# Mutating a minibinder against GrpE

The target is Protein GrpE from a Candidatus Beckwithbacteria bacterium, possibly a single domain of it.

Target sequence: MKKQNLKPEPKLENIQEDLEKLEKLDQENEEVTLLKRELQEAQTKYLRAIADYQNLEKRVAQEKQIWIKMANSDLLIRFLTIADDLDRAANFIKDAGLNMVRDNLTKLLAEFGVEEIQVLGKKFDHEIMECVGKEECKDKRVVVKVESKGYKLYDKVIRPAKVIVGQ

Starting minibinder: SEERRREAEELKKMFLEKAREARELPLSPEERKALLATILFFYAMQAIELGVSPDEILETMDEIEEAFRGQ

Predicted starting complex, target first:
Amino acid sequence: MKKQNLKPEPKLENIQEDLEKLEKLDQENEEVTLLKRELQEAQTKYLRAIADYQNLEKRVAQEKQIWIKMANSDLLIRFLTIADDLDRAANFIKDAGLNMVRDNLTKLLAEFGVEEIQVLGKKFDHEIMECVGKEECKDKRVVVKVESKGYKLYDKVIRPAKVIVGQ
Amino acid sequence: SEERRREAEELKKMFLEKAREARELPLSPEERKALLATILFFYAMQAIELGVSPDEILETMDEIEEAFRGQ
Repeated sequence: MKKQNLKPEPKLENIQEDLEKLEKLDQENEEVTLLKRELQEAQTKYLRAIADYQNLEKRVAQEKQIWIKMANSDLLIRFLTIADDLDRAANFIKDAGLNMVRDNLTKLLAEFGVEEIQVLGKKFDHEIMECVGKEECKDKRVVVKVESKGYKLYDKVIRPAKVIVGQ
Repeated sequence: SEERRREAEELKKMFLEKAREARELPLSPEERKALLATILFFYAMQAIELGVSPDEILETMDEIEEAFRGQ
């Protein structure tokens, strides 16, 4: 039976000024410290959950062309919602496993013929874009920020990009 | 086939249980979105390989999301 029981004790090394600040914050920061540890443990469990799902991944190589020809566009739209959620999470969670899932989804979409519409820095075009905001900038009527990615299935726009345009 | 149908039902049950277990993790809102999205993606990938129809996949994804949220 292997025992891993480390009960960390605070060490009072180099404690002069920092201990006084910690006394001011440490009544509240004991809870913050516990919450940080719980978050780290949850992130570890989350990463293990991600890795477990990645091990179950299989390719849809041979059947994808038949599936695409018969595909319900609603399912493809649901995948795009999933991609949006993963992209937003990646802004806050810096994790290689999350990035691997995002890359796998991007590859799957590309295998279905679904690719991102490149819009950043281009002139606003209502056929491939939806303006959801404006910002002051030097280049009027140019896309300055992408709020959500647009996608096309081959040459057909299936979702316009949501963009912030300069004014 | 009957075997593929049985495998599809077992897949659905497995992912519903995974969603319920994942619900209990103390995650941030962003981590919850990422985990749910991951669960849905891998369910759909495997369901496609088993020949589950897109409509059934969408319905099951809704069930998985409900199980994840506890509703």

All structures and binding outcomes here are computed predictions, not assay measurements.

## F15L and K18F

The starting design is the first running best. This variant mutates Phe15 and Lys18 in its first helix, neither of which keeps contact with the target.

As a result of F15L and K18F, much of the predicted affinity is lost. The variant cannot be placed reliably on the target, and the original contacts do not explain why. Both mutations are dropped.

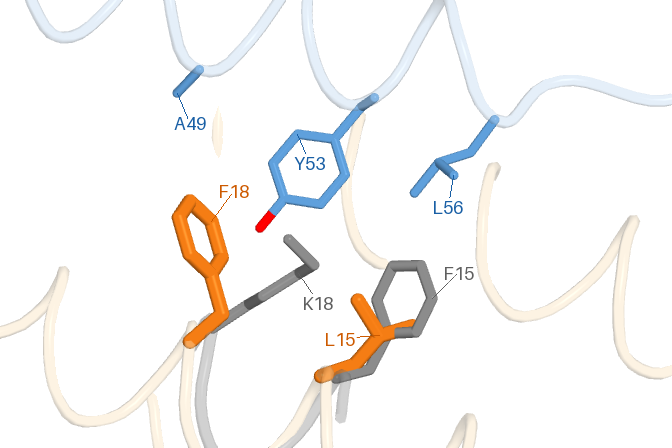
K18F and F15L, laid onto the earlier design's pose near target Ala49, Tyr53 and Leu56, with old side chains gray, new ones orange and target residues blue. These views use one predicted model apiece and draw its polar contacts as dashes; some don't hold up in repeat predictions, and the text doesn't count them.

## M14N and L35I

Binder Met14 lies in helix 1 and Leu35 in helix 2. Neither touches the target consistently.

In silico, M14N and L35I should leave affinity about where it is. Asn14 and Ile35 also make no lasting contact, so the interface probably changes little. The starting design stays the running best.

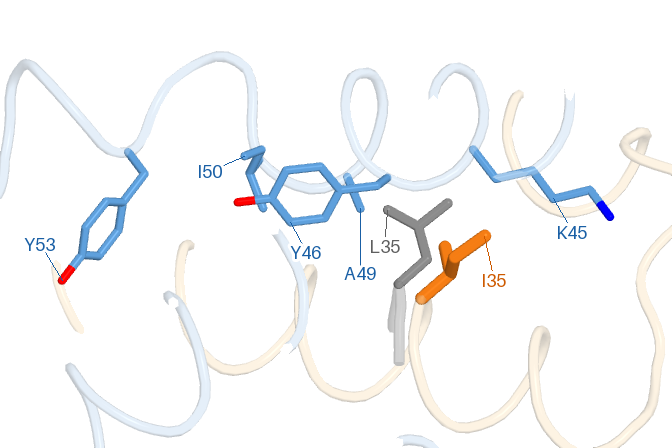
L35I with target Lys45, Tyr46, Ala49, Ile50 and Tyr53.

## P54W

Binder Pro54, in helix 3, rests against target Leu75.

With P54W, the design is likely a poorer binder than the running best. Trp54 keeps Leu75 and reaches target Met70, while the pose shifts and binder Glu49 meets target Arg59. The bulky ring may fit only by displacing the binder, so added contacts need not mean a better fit.

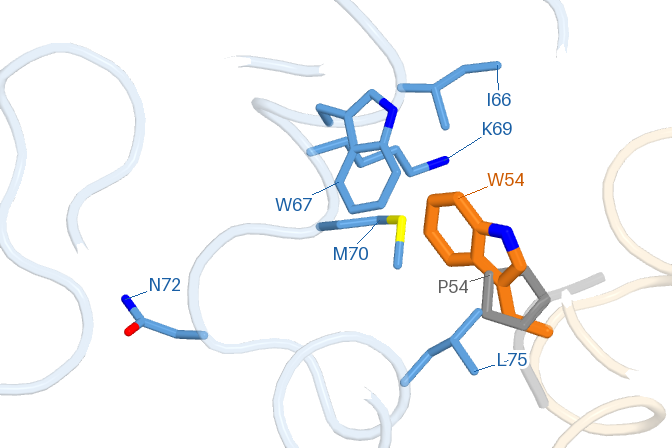
P54W with target Ile66, Trp67, Met70 and Leu75.

## P54K and L58M

Both positions are in binder helix 3. Pro54 touches target Leu75, and Leu58 nestles against Asp74, Leu75 and Arg78.

The model says P54K and L58M greatly weaken the interface, and it finds no dependable pose. Two compact side chains beside Leu75 have become long and flexible, one of them charged. Either could be responsible.

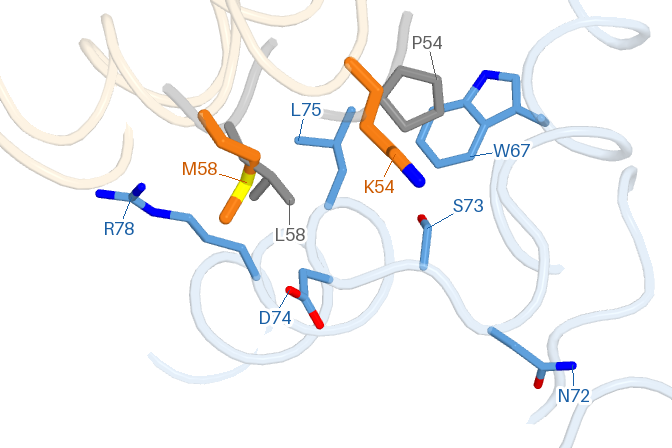
L58M and P54K with target Asp74, Leu75 and Arg78.

## L27I and L40F

Binder Leu27 sits in a loop and has no regular target contact. Leu40, in helix 2, only grazes target Arg78 and Ile82.

Against the target, L27I and L40F make for a worse predicted binder. Ile27 stays out of contact, while Phe40 presses on Arg78 and Ile82. The pose shifts, and binder Ile48 meets target Met70. The larger ring may act as a wedge, though the loop mutation could also contribute.

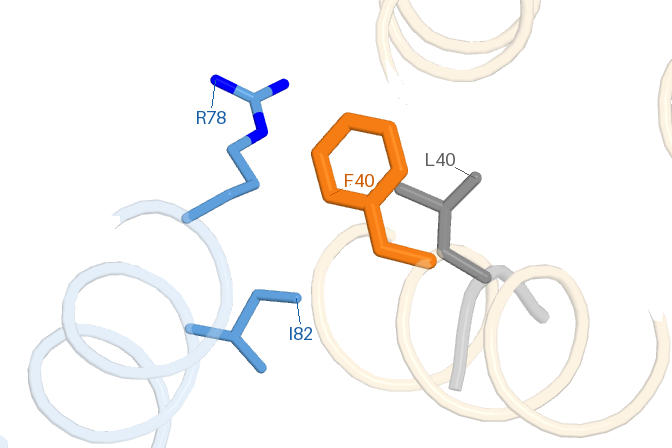
L40F with target Arg78 and Ile82.

## E31D

Binder Glu31, early in helix 2, lies against target Ile93.

As a result of E31D, predicted affinity is lost. Asp31 only brushes target Ile93 and Tyr46, although binder Leu25 gains target Ala42 and binder Met45 gains target Leu56. The charge is unchanged, which points to length: glutamate's extra methylene offers a nonpolar surface to Ile93. Aspartate is also less favorable in a helix.

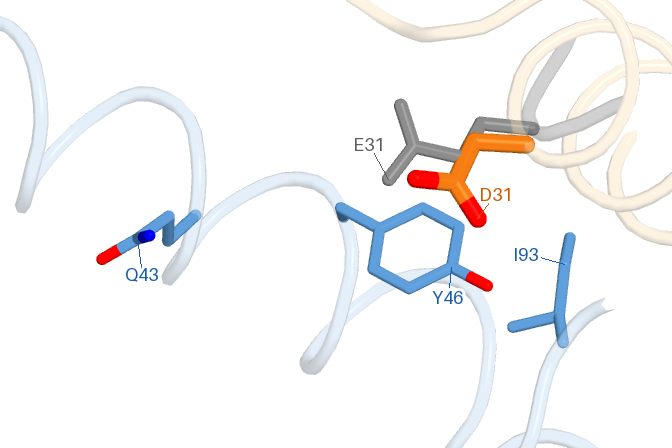
E31D with target Gln43, Tyr46 and Ile93.

## L58Y

This variant changes only binder Leu58, the helix 3 residue set against target Asp74, Leu75 and Arg78.

In silico, L58Y should sharply lower affinity. No trustworthy placement of the binder emerges. A rigid, hydroxyl-tipped ring is probably a poor match for the space that leucine fills.

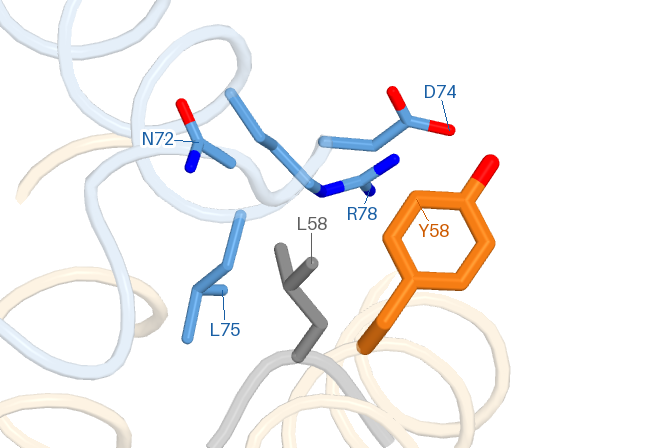
L58Y with target Asp74, Leu75 and Arg78.

## E30A and L58H

Binder Glu30, near the start of helix 2, leans on target Phe92. Leu58 contacts target Asp74, Leu75 and Arg78.

Carrying E30A and L58H, the design is likely a far poorer binder than the running best, and its pose is uncertain. Alanine may be too short to cover Phe92, and histidine brings a polar ring to Leu75. Their effects cannot be separated here.

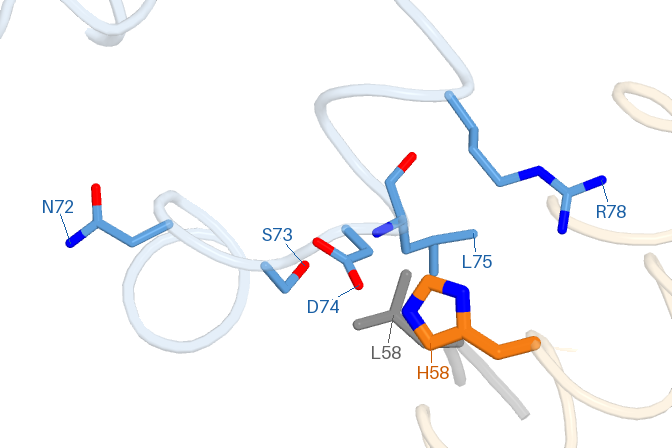
L58H with target Asp74, Leu75 and Arg78.

## K18Y and F42L

Binder Lys18 makes no sustained target contact. Phe42, in helix 2, just reaches target Val101.

The model says K18Y and F42L weaken the interface. Tyr18 finds no partner, Leu42 settles on target Ala49 and Tyr53, and binder Ala34 meets target Leu98 as the pose shifts. These contacts do not account for the decline or show which mutation causes it.

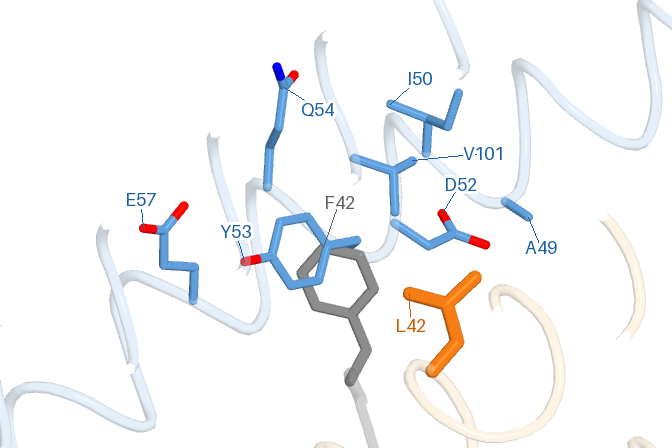
F42L with target Ala49, Tyr53 and Val101.

## E31D and P54M

These mutations lie far apart on the binding face, where binder Glu31 touches target Ile93 and binder Pro54 touches target Leu75.

Together, E31D and P54M make for a much worse predicted binder, with no convincing pose. Since E31D alone costs less, Met54 probably adds to the harm. As with tryptophan and lysine, a longer side chain may be hard to accommodate at this position.

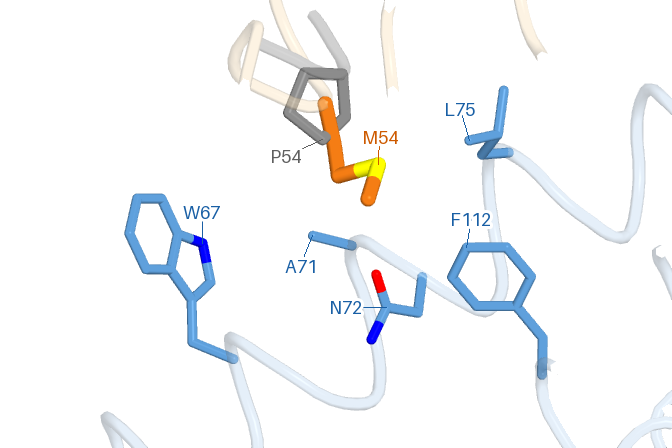
P54M with target Trp67, Ala71, Leu75 and Phe112.

## E30R

This mutation reverses the charge of binder Glu30, which rests on target Phe92.

As a result of E30R, modelled affinity falls. Arg30 still touches Phe92. Elsewhere, binder Ala34, Gln46 and Ile48 gain target Leu98, Leu56 and Met70, respectively. The contacts give no clear reason for the loss, though a negative charge near a helix's amino end generally stabilizes it better than a positive one.

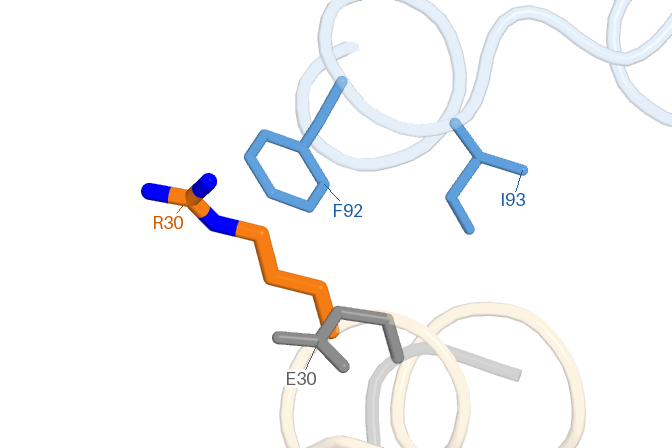
E30R with target Phe92 and Ile93.

## M14E and K33L

The running best is still the starting design. Its Met14 has no persistent target contact, and Lys33, in helix 2, only skims target Asp85.

In silico, M14E and K33L should raise affinity. Leu33 lies against target Asp85, Arg88 and Ala89, while Glu14 remains out of contact. Binder Leu25 also gains target Ala42, and binder Ala34 gains target Leu98.

Leucine can cover Ala89 and the nonpolar stems of the charged residues, and it removes a positive charge near Arg88. That makes K33L the more plausible cause, but neither mutation is tested alone. Both are carried forward in the new running best.

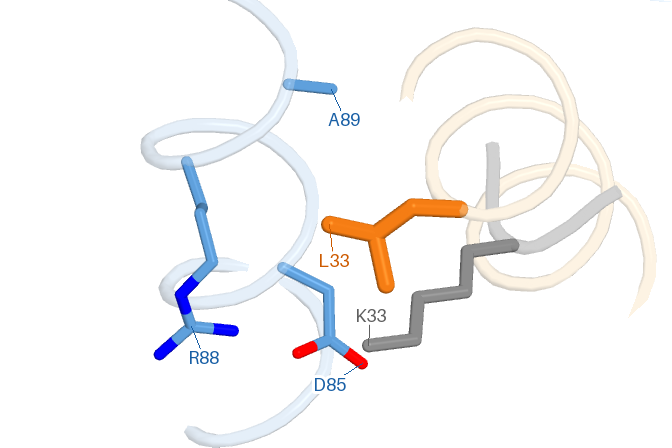
K33L with target Asp85, Arg88 and Ala89.

## L58A

In the new running best, binder Leu58 still sits against target Asp74, Leu75 and Arg78.

The L58A design is likely a much poorer binder than the running best. Ala58 hardly reaches Leu75 and Arg78, and a new contact between binder Leu40 and target Ile82 does not compensate. Alanine probably leaves a gap. Since the larger tyrosine also fares badly, the site appears to need leucine's particular size and shape.

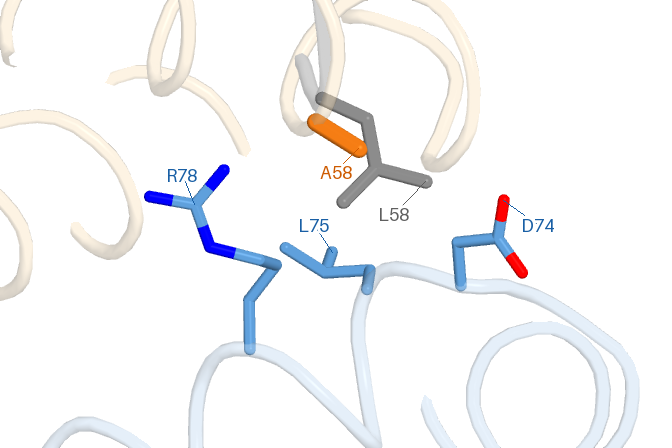
L58A with target Asp74, Leu75 and Arg78.

## L25F and E65Y

Binder Leu25, in a loop, now touches target Ala42. Glu65, in helix 3, forms a salt bridge with target Arg78.

The model says L25F and E65Y severely weaken the interface, leaving the binder without a well-defined position. Tyrosine cannot replace the charge pairing with Arg78, and phenylalanine may crowd the loop. Either or both could explain the loss.

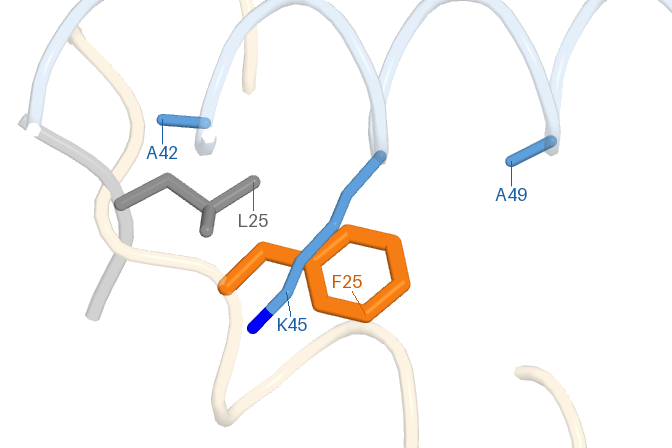
L25F with target Ala42, Lys45 and Ala49.

## E30V

In the running best, binder Glu30 touches both Phe92 and Ile93 of the target.

Against the target, E30V makes for a far worse predicted binder. Val30 leaves Phe92 and contacts Ile93, Asp95 and Leu98. Binder Glu31 trades target Ile93 for Tyr46 and comes close to the like charge of Asp95. Binder Leu33 loses target Arg88, and Leu35 loses target Tyr46.

Short, branched valine seems to unseat this end of helix 2. With arginine also unfavorable, glutamate may supply the right combination of reach and charge.

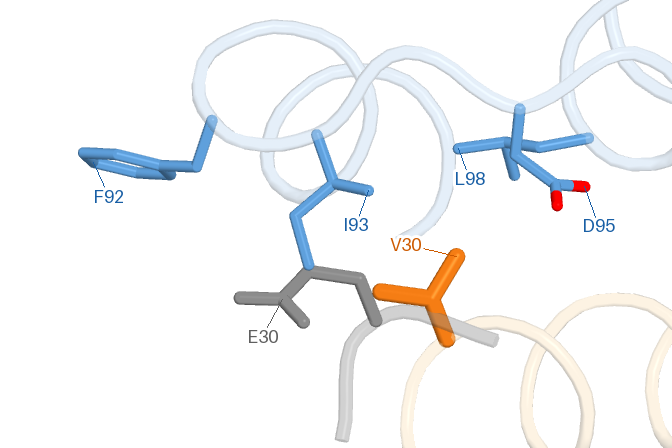
E30V with target Phe92, Ile93, Asp95 and Leu98.

## F42H

Binder Phe42 now lies across target Ala49, Asp52, Tyr53 and Leu56.

As a result of F42H, predicted affinity drops steeply. His42 keeps only Tyr53. Although binder Met45 gains target Phe79, binder Glu30, Glu31 and Leu33 lose target Phe92, Ile93 and Arg88, respectively. Glu31 again moves to target Tyr46 and near Asp95. A polar ring may be poorly tolerated on this largely nonpolar patch, with effects that spread along the helix.

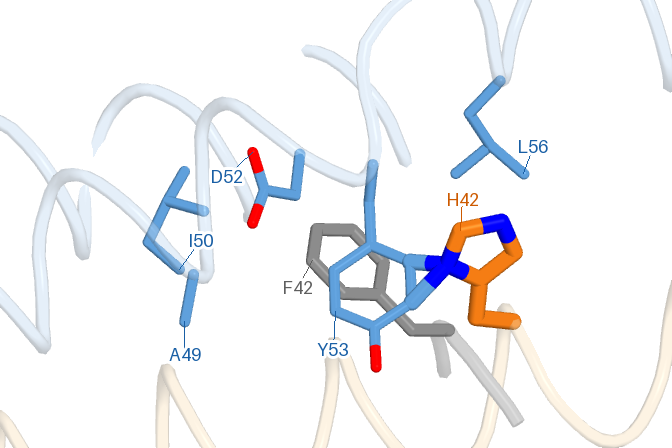
F42H with target Ala49, Asp52, Tyr53 and Leu56.

## F42L

This variant replaces the same binder Phe42, which touches target Ala49, Asp52, Tyr53 and Leu56, with leucine.

In silico, F42L should not appreciably alter affinity. Leu42 keeps Asp52, Tyr53 and Leu56, so an aromatic ring seems unnecessary if the side chain stays nonpolar. This casts suspicion on K18Y in the earlier pairing, although that variant had a different parent. The running best keeps Phe42.

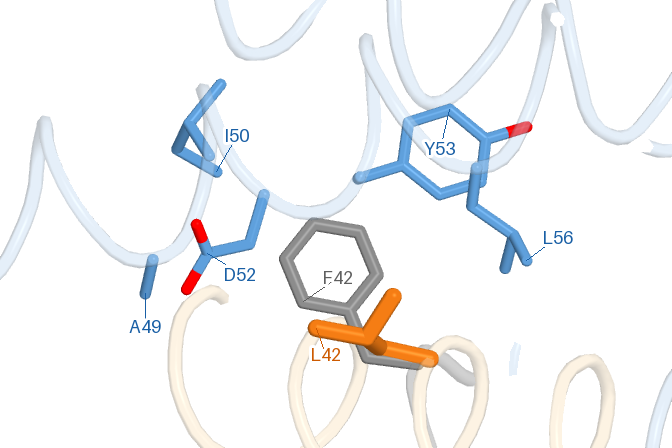
F42L with target Ala49, Asp52, Tyr53 and Leu56.

## I48M

Binder Ile48, late in helix 2, contacts target Trp67, Met70 and Phe79.

With I48M, the design is likely a better binder than the running best. Met48 gives up Trp67 and Met70, keeps Phe79 and reaches Leu75. Its unbranched, flexible chain probably fits better between these nonpolar residues, and methionine also suits a helix better than isoleucine does. I48M joins M14E and K33L in the running best.

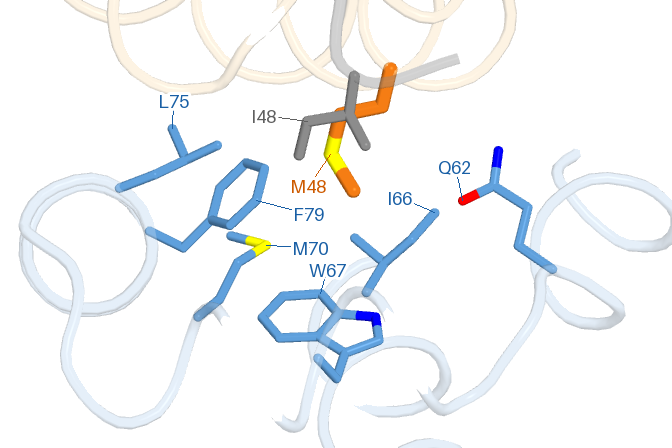
I48M with target Trp67, Met70, Leu75 and Phe79.

## F42A and E49A

Both positions are in binder helix 2. Phe42 now touches target Ile50, and Glu49 lies against target Arg59 and forms a salt bridge with it.

The model says F42A and E49A leave the interface about as strong as before. Ala42 has no lasting contact, Ala49 only brushes target Ile66, and binder Leu35 loses target Tyr46. Neither the ring nor this salt bridge appears essential. That suggests the trouble with His42 is the polar group it introduces, more than the contacts it loses. The alanines are not carried forward.

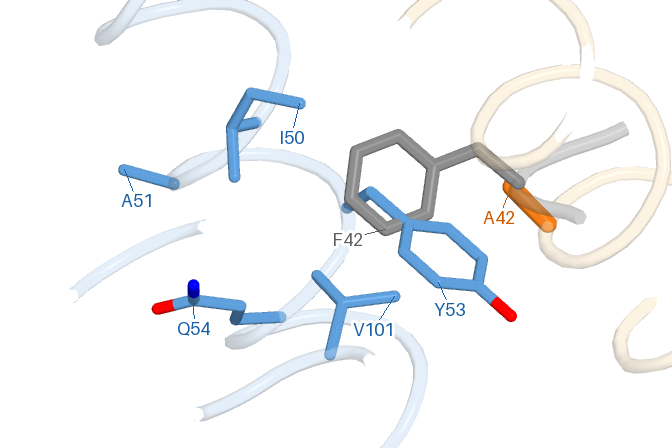
F42A with target Ile50, Tyr53 and Val101.

## The final design

The best design overall carries M14E, K33L and I48M. It is predicted to bind far better than the start, and its interface is modelled with confidence.

Final sequence: SEERRREAEELKKEFLEKAREARELPLSPEERLALLATILFFYAMQAMELGVSPDEILETMDEIEEAFRGQ

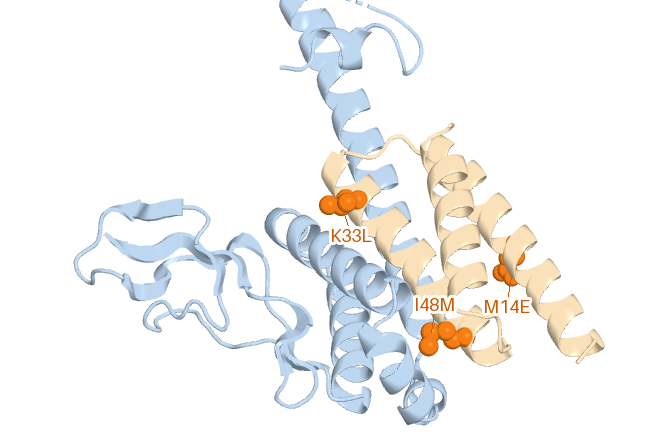
The final complex, with the target pale blue, the binder pale orange and the side chains that differ from the start as orange spheres.

## What this target wants from a binder

The predictions favor a mostly nonpolar face on binder helix 2. Ala37 meets target Leu86, Phe41 meets Leu56, Phe79, Val101 and Leu105, Ala44 meets Phe79, and Met45 meets Leu56 and Leu108. These positions are never mutated, so their importance is inferred from contacts alone. Flexible methionine is preferred to isoleucine at binder position 48, beside target Leu75 and Phe79. Leucine is favored at position 33, against target Asp85 and Arg88, though its benefit is not separated from that of Glu14.

At the start of that helix, the predictions favor glutamate at both 30 and 31, lying against target Phe92 and Ile93. Binder position 42 accepts phenylalanine, leucine or, alongside E49A, alanine, but histidine is strongly disfavored.

On helix 3, the model prefers compact Pro54 and closely fitting Leu58 around target Leu75. Binder Asp62 and Glu65 form salt bridges with target Arg78 and seem worth keeping, though neither is tested alone.

The changes to avoid are larger side chains at 54, a ring or a cavity at 58, and shortening either glutamate at 30 and 31 or reversing the charge at 30. Extra contacts bought with a shifted pose consistently come with weaker predicted binding.